# Minibinder mutants against a Bartonella type IV secretion system protein

The target was a type IV secretion system protein from an unclassified Bartonella.

Target sequence: MRNWLIGARTVYVDMRAEQDLINQTYSMTLPQSPAYRMLVEYHQQNDPYSRSANETVEVQVNAVIAISDDTWQIEWTETTRARTGAVNETKLWQATATVILATPKTEQQMMSNPIGLFVKQFAWTPRL

Starting binder: SLKKLMLEIIILLRKIIKEIIKSGASEKEIEEIIKEVKKKLYEAAKGKSEKFSKFVDKALDQFEDQVEFIIEARKQ

Predicted starting complex, target first:
Amino acid sequence: MRNWLIGARTVYVDMRAEQDLINQTYSMTLPQSPAYRMLVEYHQQNDPYSRSANETVEVQVNAVIAISDDTWQIEWTETTRARTGAVNETKLWQATATVILATPKTEQQMMSNPIGLFVKQFAWTPRL
Amino acid sequence: SLKKLMLEIIILLRKIIKEIIKSGASEKEIEEIIKEVKKKLYEAAKGKSEKFSKFVDKALDQFEDQVEFIIEARKQ
């Protein structure tokens, strides 16, 4: 779960490292699910490759709460920095995510998501 | 086969995660479990292909991530 969130929200200056984070998050997002559609829309509106030209975003997970067997609440801080290293913003966030376990069936799935943990639904919002 | 060995490792890691959840193992006990799992999987990867070694690295990364997630949830 932490790695899914970090990959979705982190912005690195290194394009290859950023691509690896994005790929990790999508490999843990259930295809044809509400989570997959929301994540695609989020990244279309907040393209991390365009953002990395001007800023970085560092994610620090602050709290994890088990709501149920398959639903988690996560709270984290995002620190947005200019390319100069100056902090532009520090923002608190929270999310609720619902997950499933699905055994990988292909070698490619075993290589990318061996545990077979997938996010099928999530919602995130800034905290005040 | 290599695919069969990979699947056996996946099943083992999932079982260990479930046992950690069920048992209520302490943070110290969990750290020892992680150490033993890493030792076994790296030993199993010795002399294997680069592909299998990358699989072991990824599987251990996910395993540690999920176990650390459980530890964090218990602190709440």
């Amino acid at each position: 779960m932490r790695n899914w969130l970090i990959g979705a929200r982190t912005v690195y200056v290194d394009m290859r490292a950023e691509q690896d984070l994005i790929n990790q998050t999508y490999s843990m997002t259930l295809p044809q699910s509400p989570a997959y559609r929301m994540l695609v829309e989020y990244h279309q509106q907040n393209d991390p490759y365009s953002r990395s030209a001007n800023e970085t975003v560092e994610v620090q997970v602050n709290a994890v709460i088990a709501i149920s067997d398959d639903t988690w609440q996560i709270e984290w801080t995002e620190t947005t920095r200019a390319r100069t290293g100056a902090v532009n913003e520090t923002k608190l966030w929270q999310a609720t995510a619902t997950v499933i376990l699905a055994t990988p069936k292909t070698e490619q799935q075993m290589m990318s998501n061996p545990i077979g943990l997938f996010v099928k639904q999530f919602a995130w919002t800034p905290r005040l | 086969s290599l695919k069969k060995l990979m699947l056996e490792i996946i099943i083992l890691l999932r079982k260990i995660i479930k046992e950690i959840i069920k048992s209520g193992a302490s943070e110290k006990e969990i750290e020892e479990i992680i150490k033993e799992v890493k030792k076994k999987l790296y030993e199993a990867a010795k002399g294997k292909s680069e592909k299998f070694s990358k699989f072991v690295d990824k599987a251990l990364d996910q395993f540690e991530d999920q176990v650390e997630f459980i530890i964090e949830a218990r602190k709440q």

All structures here were modelled, and every statement about binding is a prediction drawn from those models rather than a measurement.

## A73G

Binder A73, in helix 3, grazed target V64 and W72. The glycine mutant ranked worse than its parent (the best design so far, here the starting binder) and was dropped. G73 brushed target V64 and A66, and binder D65 lost its hydrogen bond to the target M1 backbone. Glycine may have loosened the helix with little in return.

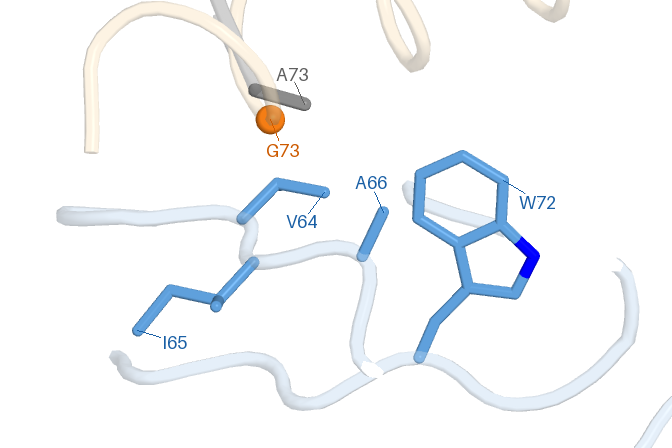
A73G near target V64, I65, A66 and W72, with the old side chain gray, the new one orange and target residues blue. Only one of the repeated predictions is pictured each time, with dashes for its possible hydrogen bonds; only those that persist from model to model count as bonds in the text.

## Q62T

Binder Q62, in helix 3, lay against target N113, P114 and I115, hydrogen bonding to N113 and the I115 backbone. Threonine was predicted to bind far more weakly and was discarded. No reliable bound structure emerged. The short, branched side chain probably could not reach glutamine's partners.

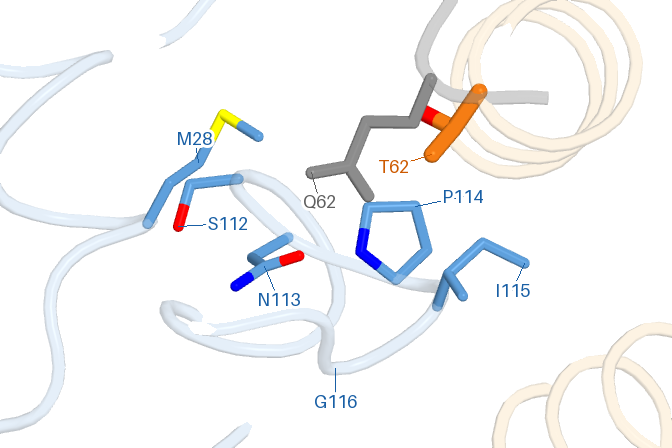
Q62T beside the target stretch from S112 to G116.

## D65T and Q76F

Binder D65, in helix 3, touched target N3 and hydrogen bonded to the M1 backbone, while the terminal Q76 rested on target A63 and I65. The double mutant ranked far worse and was not kept. Its placement on the target was uncertain, and neither mutation could be blamed individually.

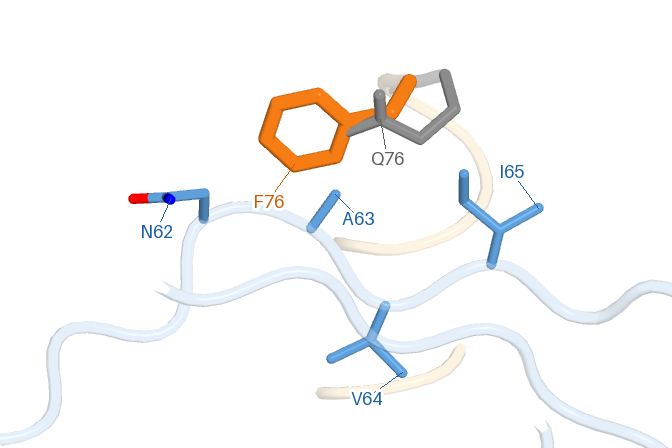
Q76F beside target N62, A63, V64 and I65.

## I17E

Binder I17, in helix 1, made glancing contact with target I115. Glutamate was expected to reduce affinity, so the parent stayed. E17 had no lasting target contact, and the bond from binder D65 to the target M1 backbone disappeared. A charge probably suited this hydrophobic neighbourhood poorly.

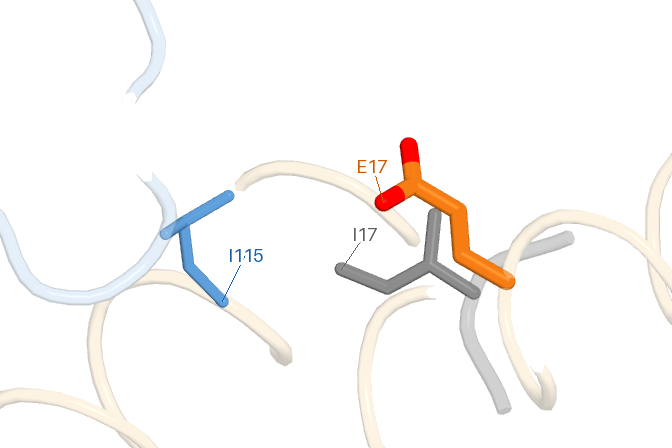
I17E near target I115.

## I21V

Binder I21, in helix 1, had no persistent contact with the target. The mutant ranked better and became the parent. V21 made no such contact either, so the interface did not explain the gain.

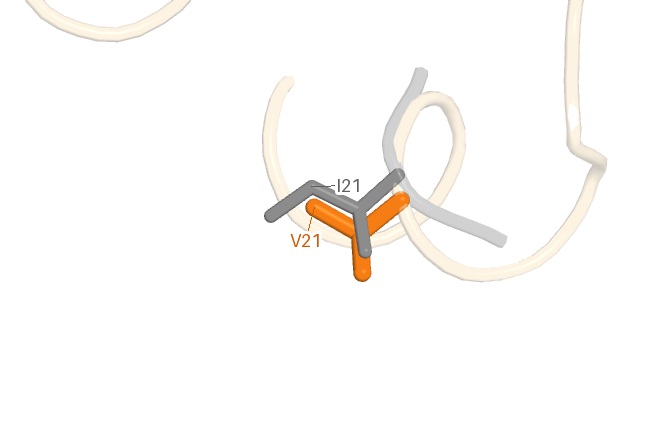
I21V, with no target residue close enough to draw.

## R14Q

Binder R14, in helix 1, touched target L101 and hydrogen bonded to T103 and the backbones of A102 and I115. With glutamine, the design was predicted to bind more tightly, and it was carried forward.

Q14 gave up the T103 bond but kept the backbone bonds and packed against target L101 and I115. Binder I17 and K18 now reached target L101, and V21 reached target D69. Binder K3 lost its bond to the target K105 backbone, and Q62 let go of target N113. The smaller, neutral amide may have let helix 1 settle closer while still satisfying the target's backbone.

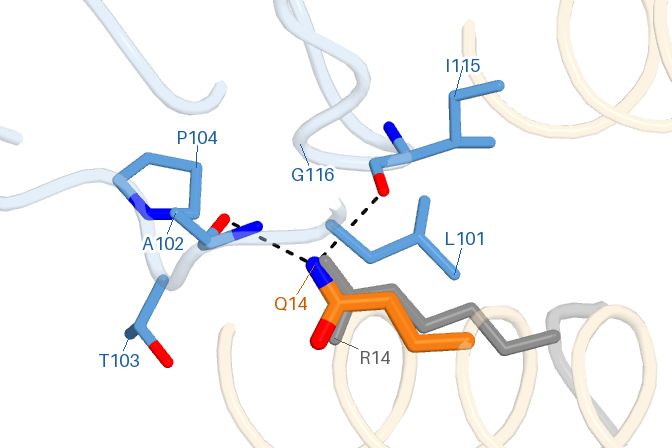
R14Q among target L101, A102, T103, P104 and I115.

## A59K

Binder A59, in helix 3, sat against target P114. Lysine was expected to reduce affinity sharply and was rejected. The complex could not be modelled with confidence, but a long, charged side chain plausibly had no room where a methyl group had met the proline ring.

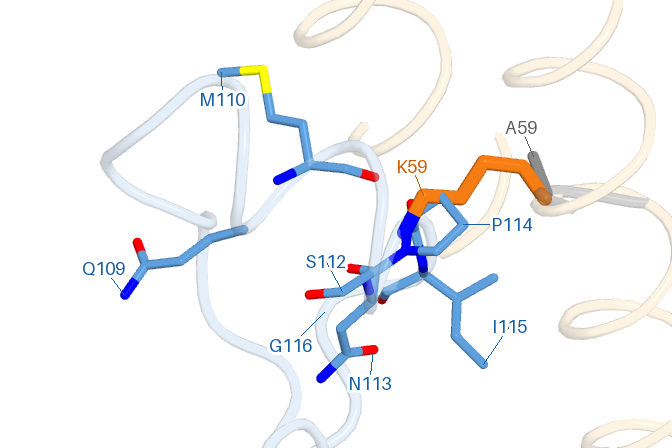
A59K laid onto the parent's pose, near target M110, N113, P114 and I115.

## E50P

Binder E50, in helix 3, did not consistently touch the target. Proline left the ranking about the same and was not adopted. P50 also stayed clear of the target. Proline often disrupts helices, but this site apparently tolerated it.

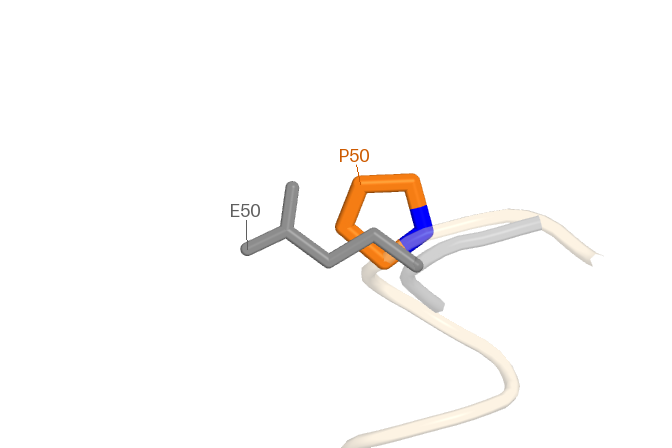
E50P, with no target residue near enough to show.

## E72R

Binder E72, in helix 3, formed a salt bridge with target R2 and leaned on V64. The charge reversal was predicted to bind about as tightly, and the parent was retained. R72 hydrogen bonded to the backbones of target V61 and N62 and packed against V61 and V64. Either these contacts replaced the salt bridge or the bridge had mattered little.

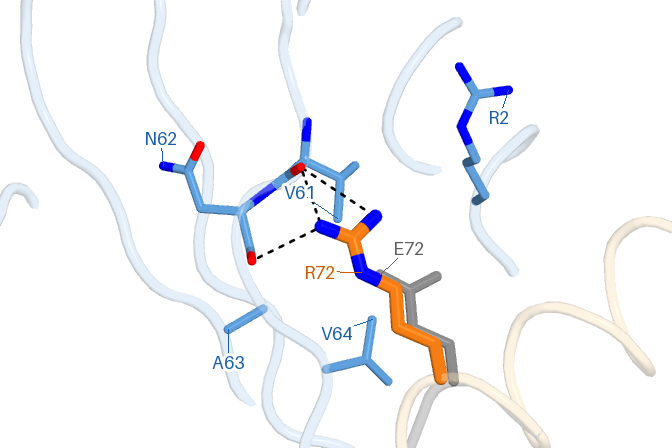
E72R near target R2, V61, N62 and V64.

## V21R

Binder V21 rested against target D69. Arginine ranked about level with the parent and was set aside. R21 hydrogen bonded to the backbones of target S68 and D69 and touched D69 and W72. Meanwhile, binder I17, Q66 and A73 lost contact with target L101, L117 and I65, respectively, which may have cancelled any benefit.

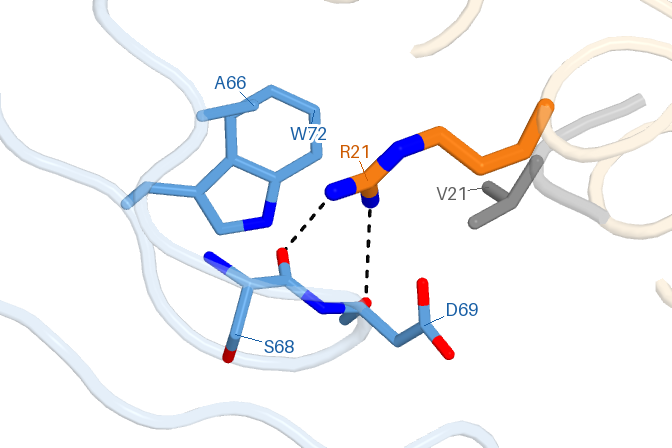
V21R near target S68, D69 and W72.

## I10R

Binder I10, in helix 1, nestled against target P104, M110 and P114. The arginine mutant was predicted to bind more weakly and was dropped. R10 touched target T103, P104, P114 and I115, but it no longer met target M110, and neither did binder K3 or L7. Although binder Q62 gained hydrogen bonds, a bulky charge in this hydrophobic patch probably pushed helix 1 off the methionine.

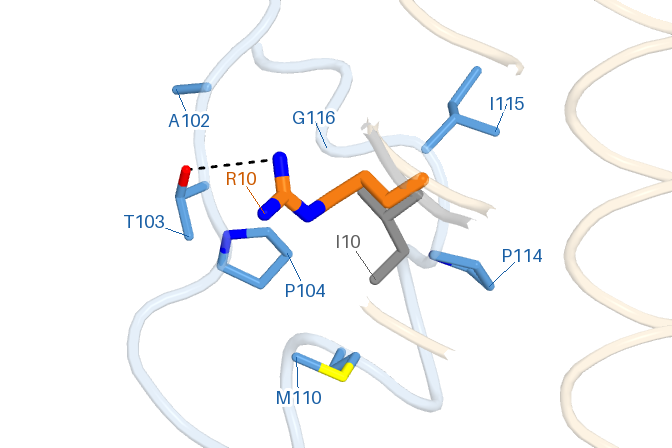
I10R among target T103, P104, M110, P114 and I115.

## E72L

Binder E72 still paired with target R2 and touched V64. Leucine was expected to leave affinity essentially unchanged, so glutamate stayed. L72 kept the V64 contact without the salt bridge. Together with E72R, this suggested that the bridge was dispensable.

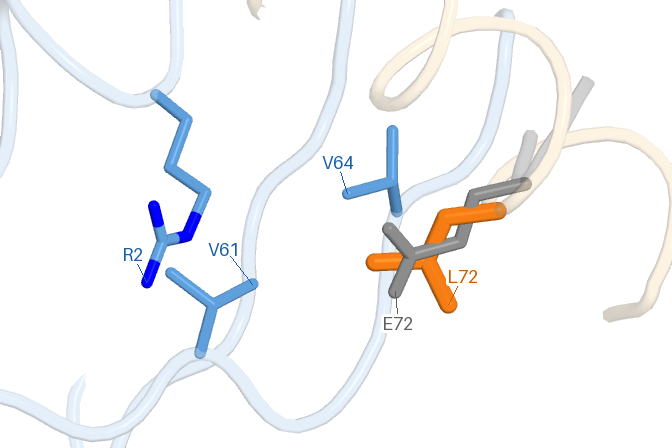
E72L near target R2, V61 and V64.

## I17V

In this parent, binder I17 packed against both target L101 and I115. Valine ranked worse and was discarded. V17 held L101 but no longer reached I115, although binder Q62 gained contacts with target N113 and the I115 backbone. As with I17E, the result suggested a need for a hydrophobic side chain long enough to meet I115.

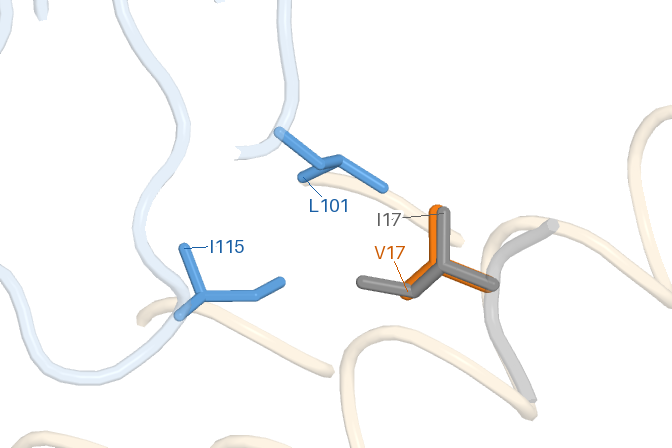
I17V beside target L101 and I115.

## D57S and A73G

Both sites lay in binder helix 3. D57 had no stable target contact, while A73 now packed against target V64, I65 and W72. The pair was expected to enhance affinity, and this mutant became the parent.

S57 stayed off the target, the G73 backbone hydrogen bonded to that of target A66, and binder K58 gained contact with target S112. Losing the methyl group may have let the helix end approach the target strand. However, A73G alone had ranked worse in the starting binder, and D57S was never tried alone, so neither could take the credit.

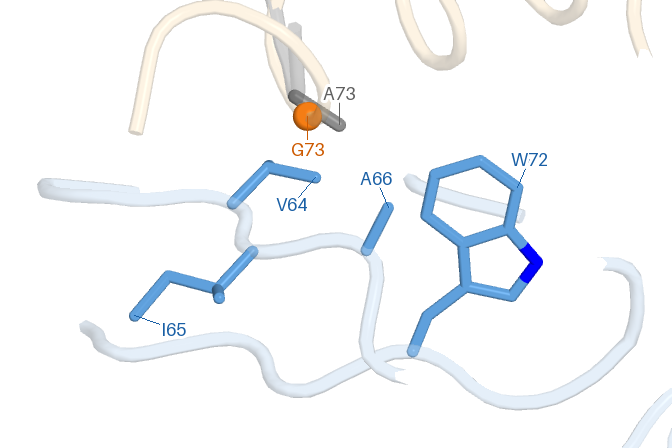
A73G beside target V64, I65, A66 and W72.

## K3I

Binder K3, early in helix 1, touched target M110. Predicted binding hardly changed with isoleucine, and lysine was retained. I3 contacted target E107 as well as M110. Either side chain could apparently offer enough nonpolar surface to the methionine.

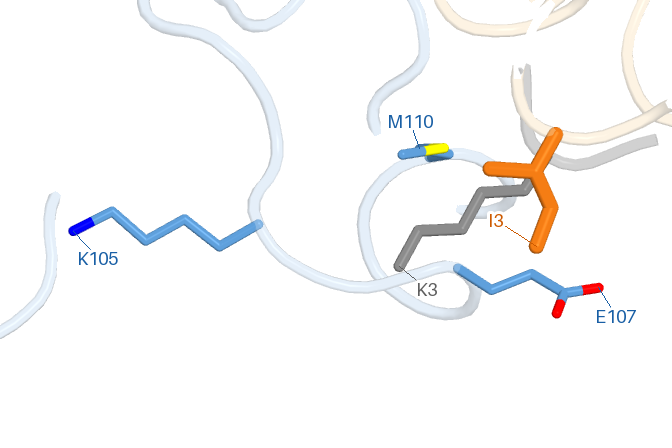
K3I near target K105, E107 and M110.

## M6L and I10L

In helix 1, binder M6 lay against target M110 and M111, and I10 against target P104, M110 and P114. The double mutant ranked about the same and was not carried forward. L6 only skimmed target E107, M110 and M111, while L10 kept isoleucine's partners and added I115. Binder K51 stopped packing against target E107. The patch seemed to accept similar hydrophobic residues, though opposing effects could have cancelled.

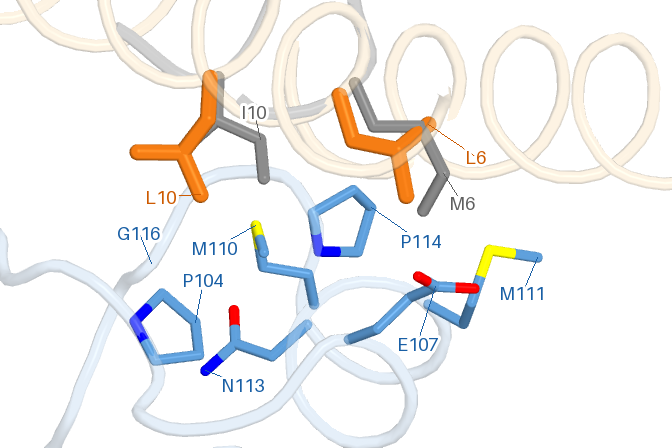
M6L and I10L near target P104, E107, M110, M111 and P114.

## K18R

Binder K18, in helix 1, lay along target L101. Arginine was predicted to bind comparably, so the parent stood. R18 kept that contact and added a hydrogen bond to the L101 backbone, which perhaps gained little over bonding to water.

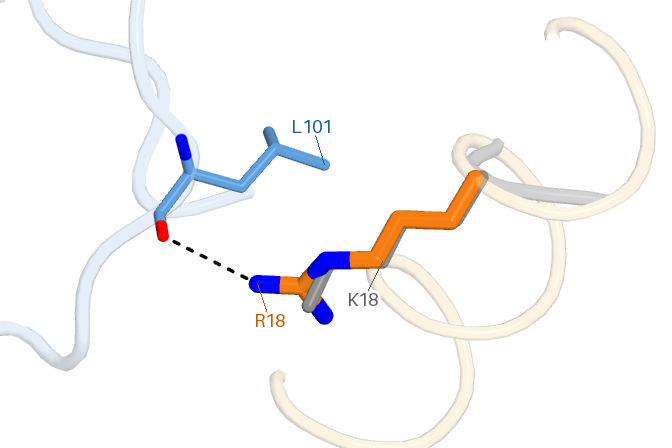
K18R beside target L101.

## Q66G and F69L

In helix 3, binder Q66 hydrogen bonded to the target M1 backbone and touched I115 and L117. Binder F69 was surrounded by target M1, R2, V64, W72 and I74. The mutant was predicted to bind much more weakly and was rejected.

G66 lost steady contact with the target, and L69 retained only target V64. Binder I17, V21 and K58 also lost contacts, though Q62 gained a bond to the target I115 backbone. An underfilled pocket and a glycine-weakened helix were both plausible causes, and they could not be separated.

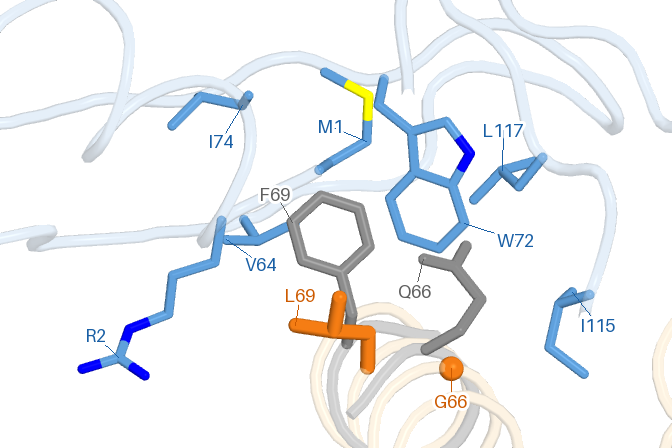
Q66G and F69L among target M1, V64, W72, I74, I115 and L117.

## K35A

Binder K35, in helix 2, made no sustained target contact. Alanine ranked on a par with the parent and was not kept. A35 was likewise off the interface, which probably explained the lack of effect.

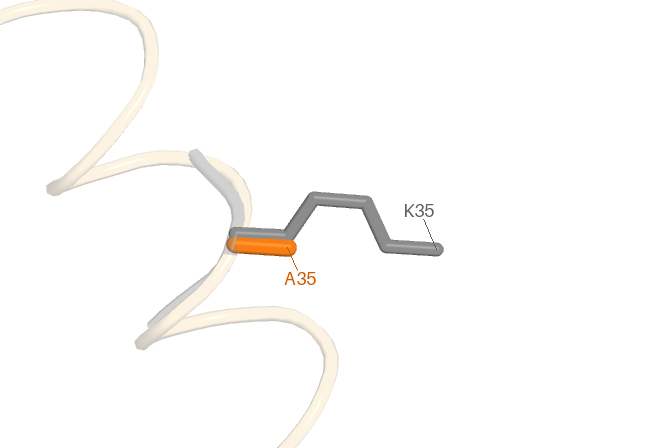
K35A, with no target residue within drawing range.

## Final design

The best design carried R14Q, I21V, D57S and A73G. It ranked far better than the starting binder, with a confidently predicted interface.

Final binder: SLKKLMLEIIILLQKIIKEIVKSGASEKEIEEIIKEVKKKLYEAAKGKSEKFSKFVSKALDQFEDQVEFIIEGRKQ

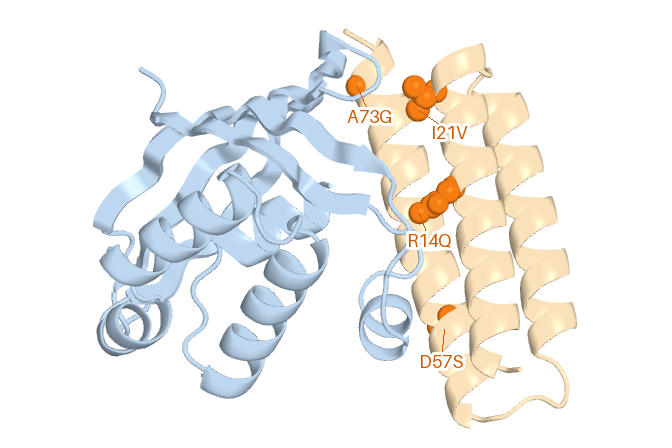
The final complex, with the target pale blue, the binder pale orange and side chains that differ from the start as orange spheres.

## What the predictions favored for this target

The predictions favored hydrophobic cover over target P104, M110, M111, P114 and I115, supplied by binder M6, L7, I10, L13 and F55. Position 10 suited an uncharged aliphatic residue, and position 17 needed isoleucine's reach to span target L101 and I115. Small A59 fitted against target P114.

Glutamine was favored at binder positions 14 and 62, where it could both pack and hydrogen bond to the target backbone, at A102 and I115 for Q14 and at S112 for Q62. Further along helix 3, aromatic F69 filled the site around target V64, W72 and I74, with Q66 and D65 bonding to target M1 and N3. These appeared worth preserving, although they were changed only in double mutants. G73 was favored only in a later parent alongside S57, and V21 was preferred to isoleucine for unclear reasons.

The models argued against arginine at binder position 10, glutamate or valine at 17, lysine at 59, threonine at 62, and the pairs D65T/Q76F and Q66G/F69L. Positions 3, 18, 35, 50 and 72 tolerated the changes tried, and extra hydrogen bonds from arginine at 18, 21 or 72 brought no predicted gain in affinity.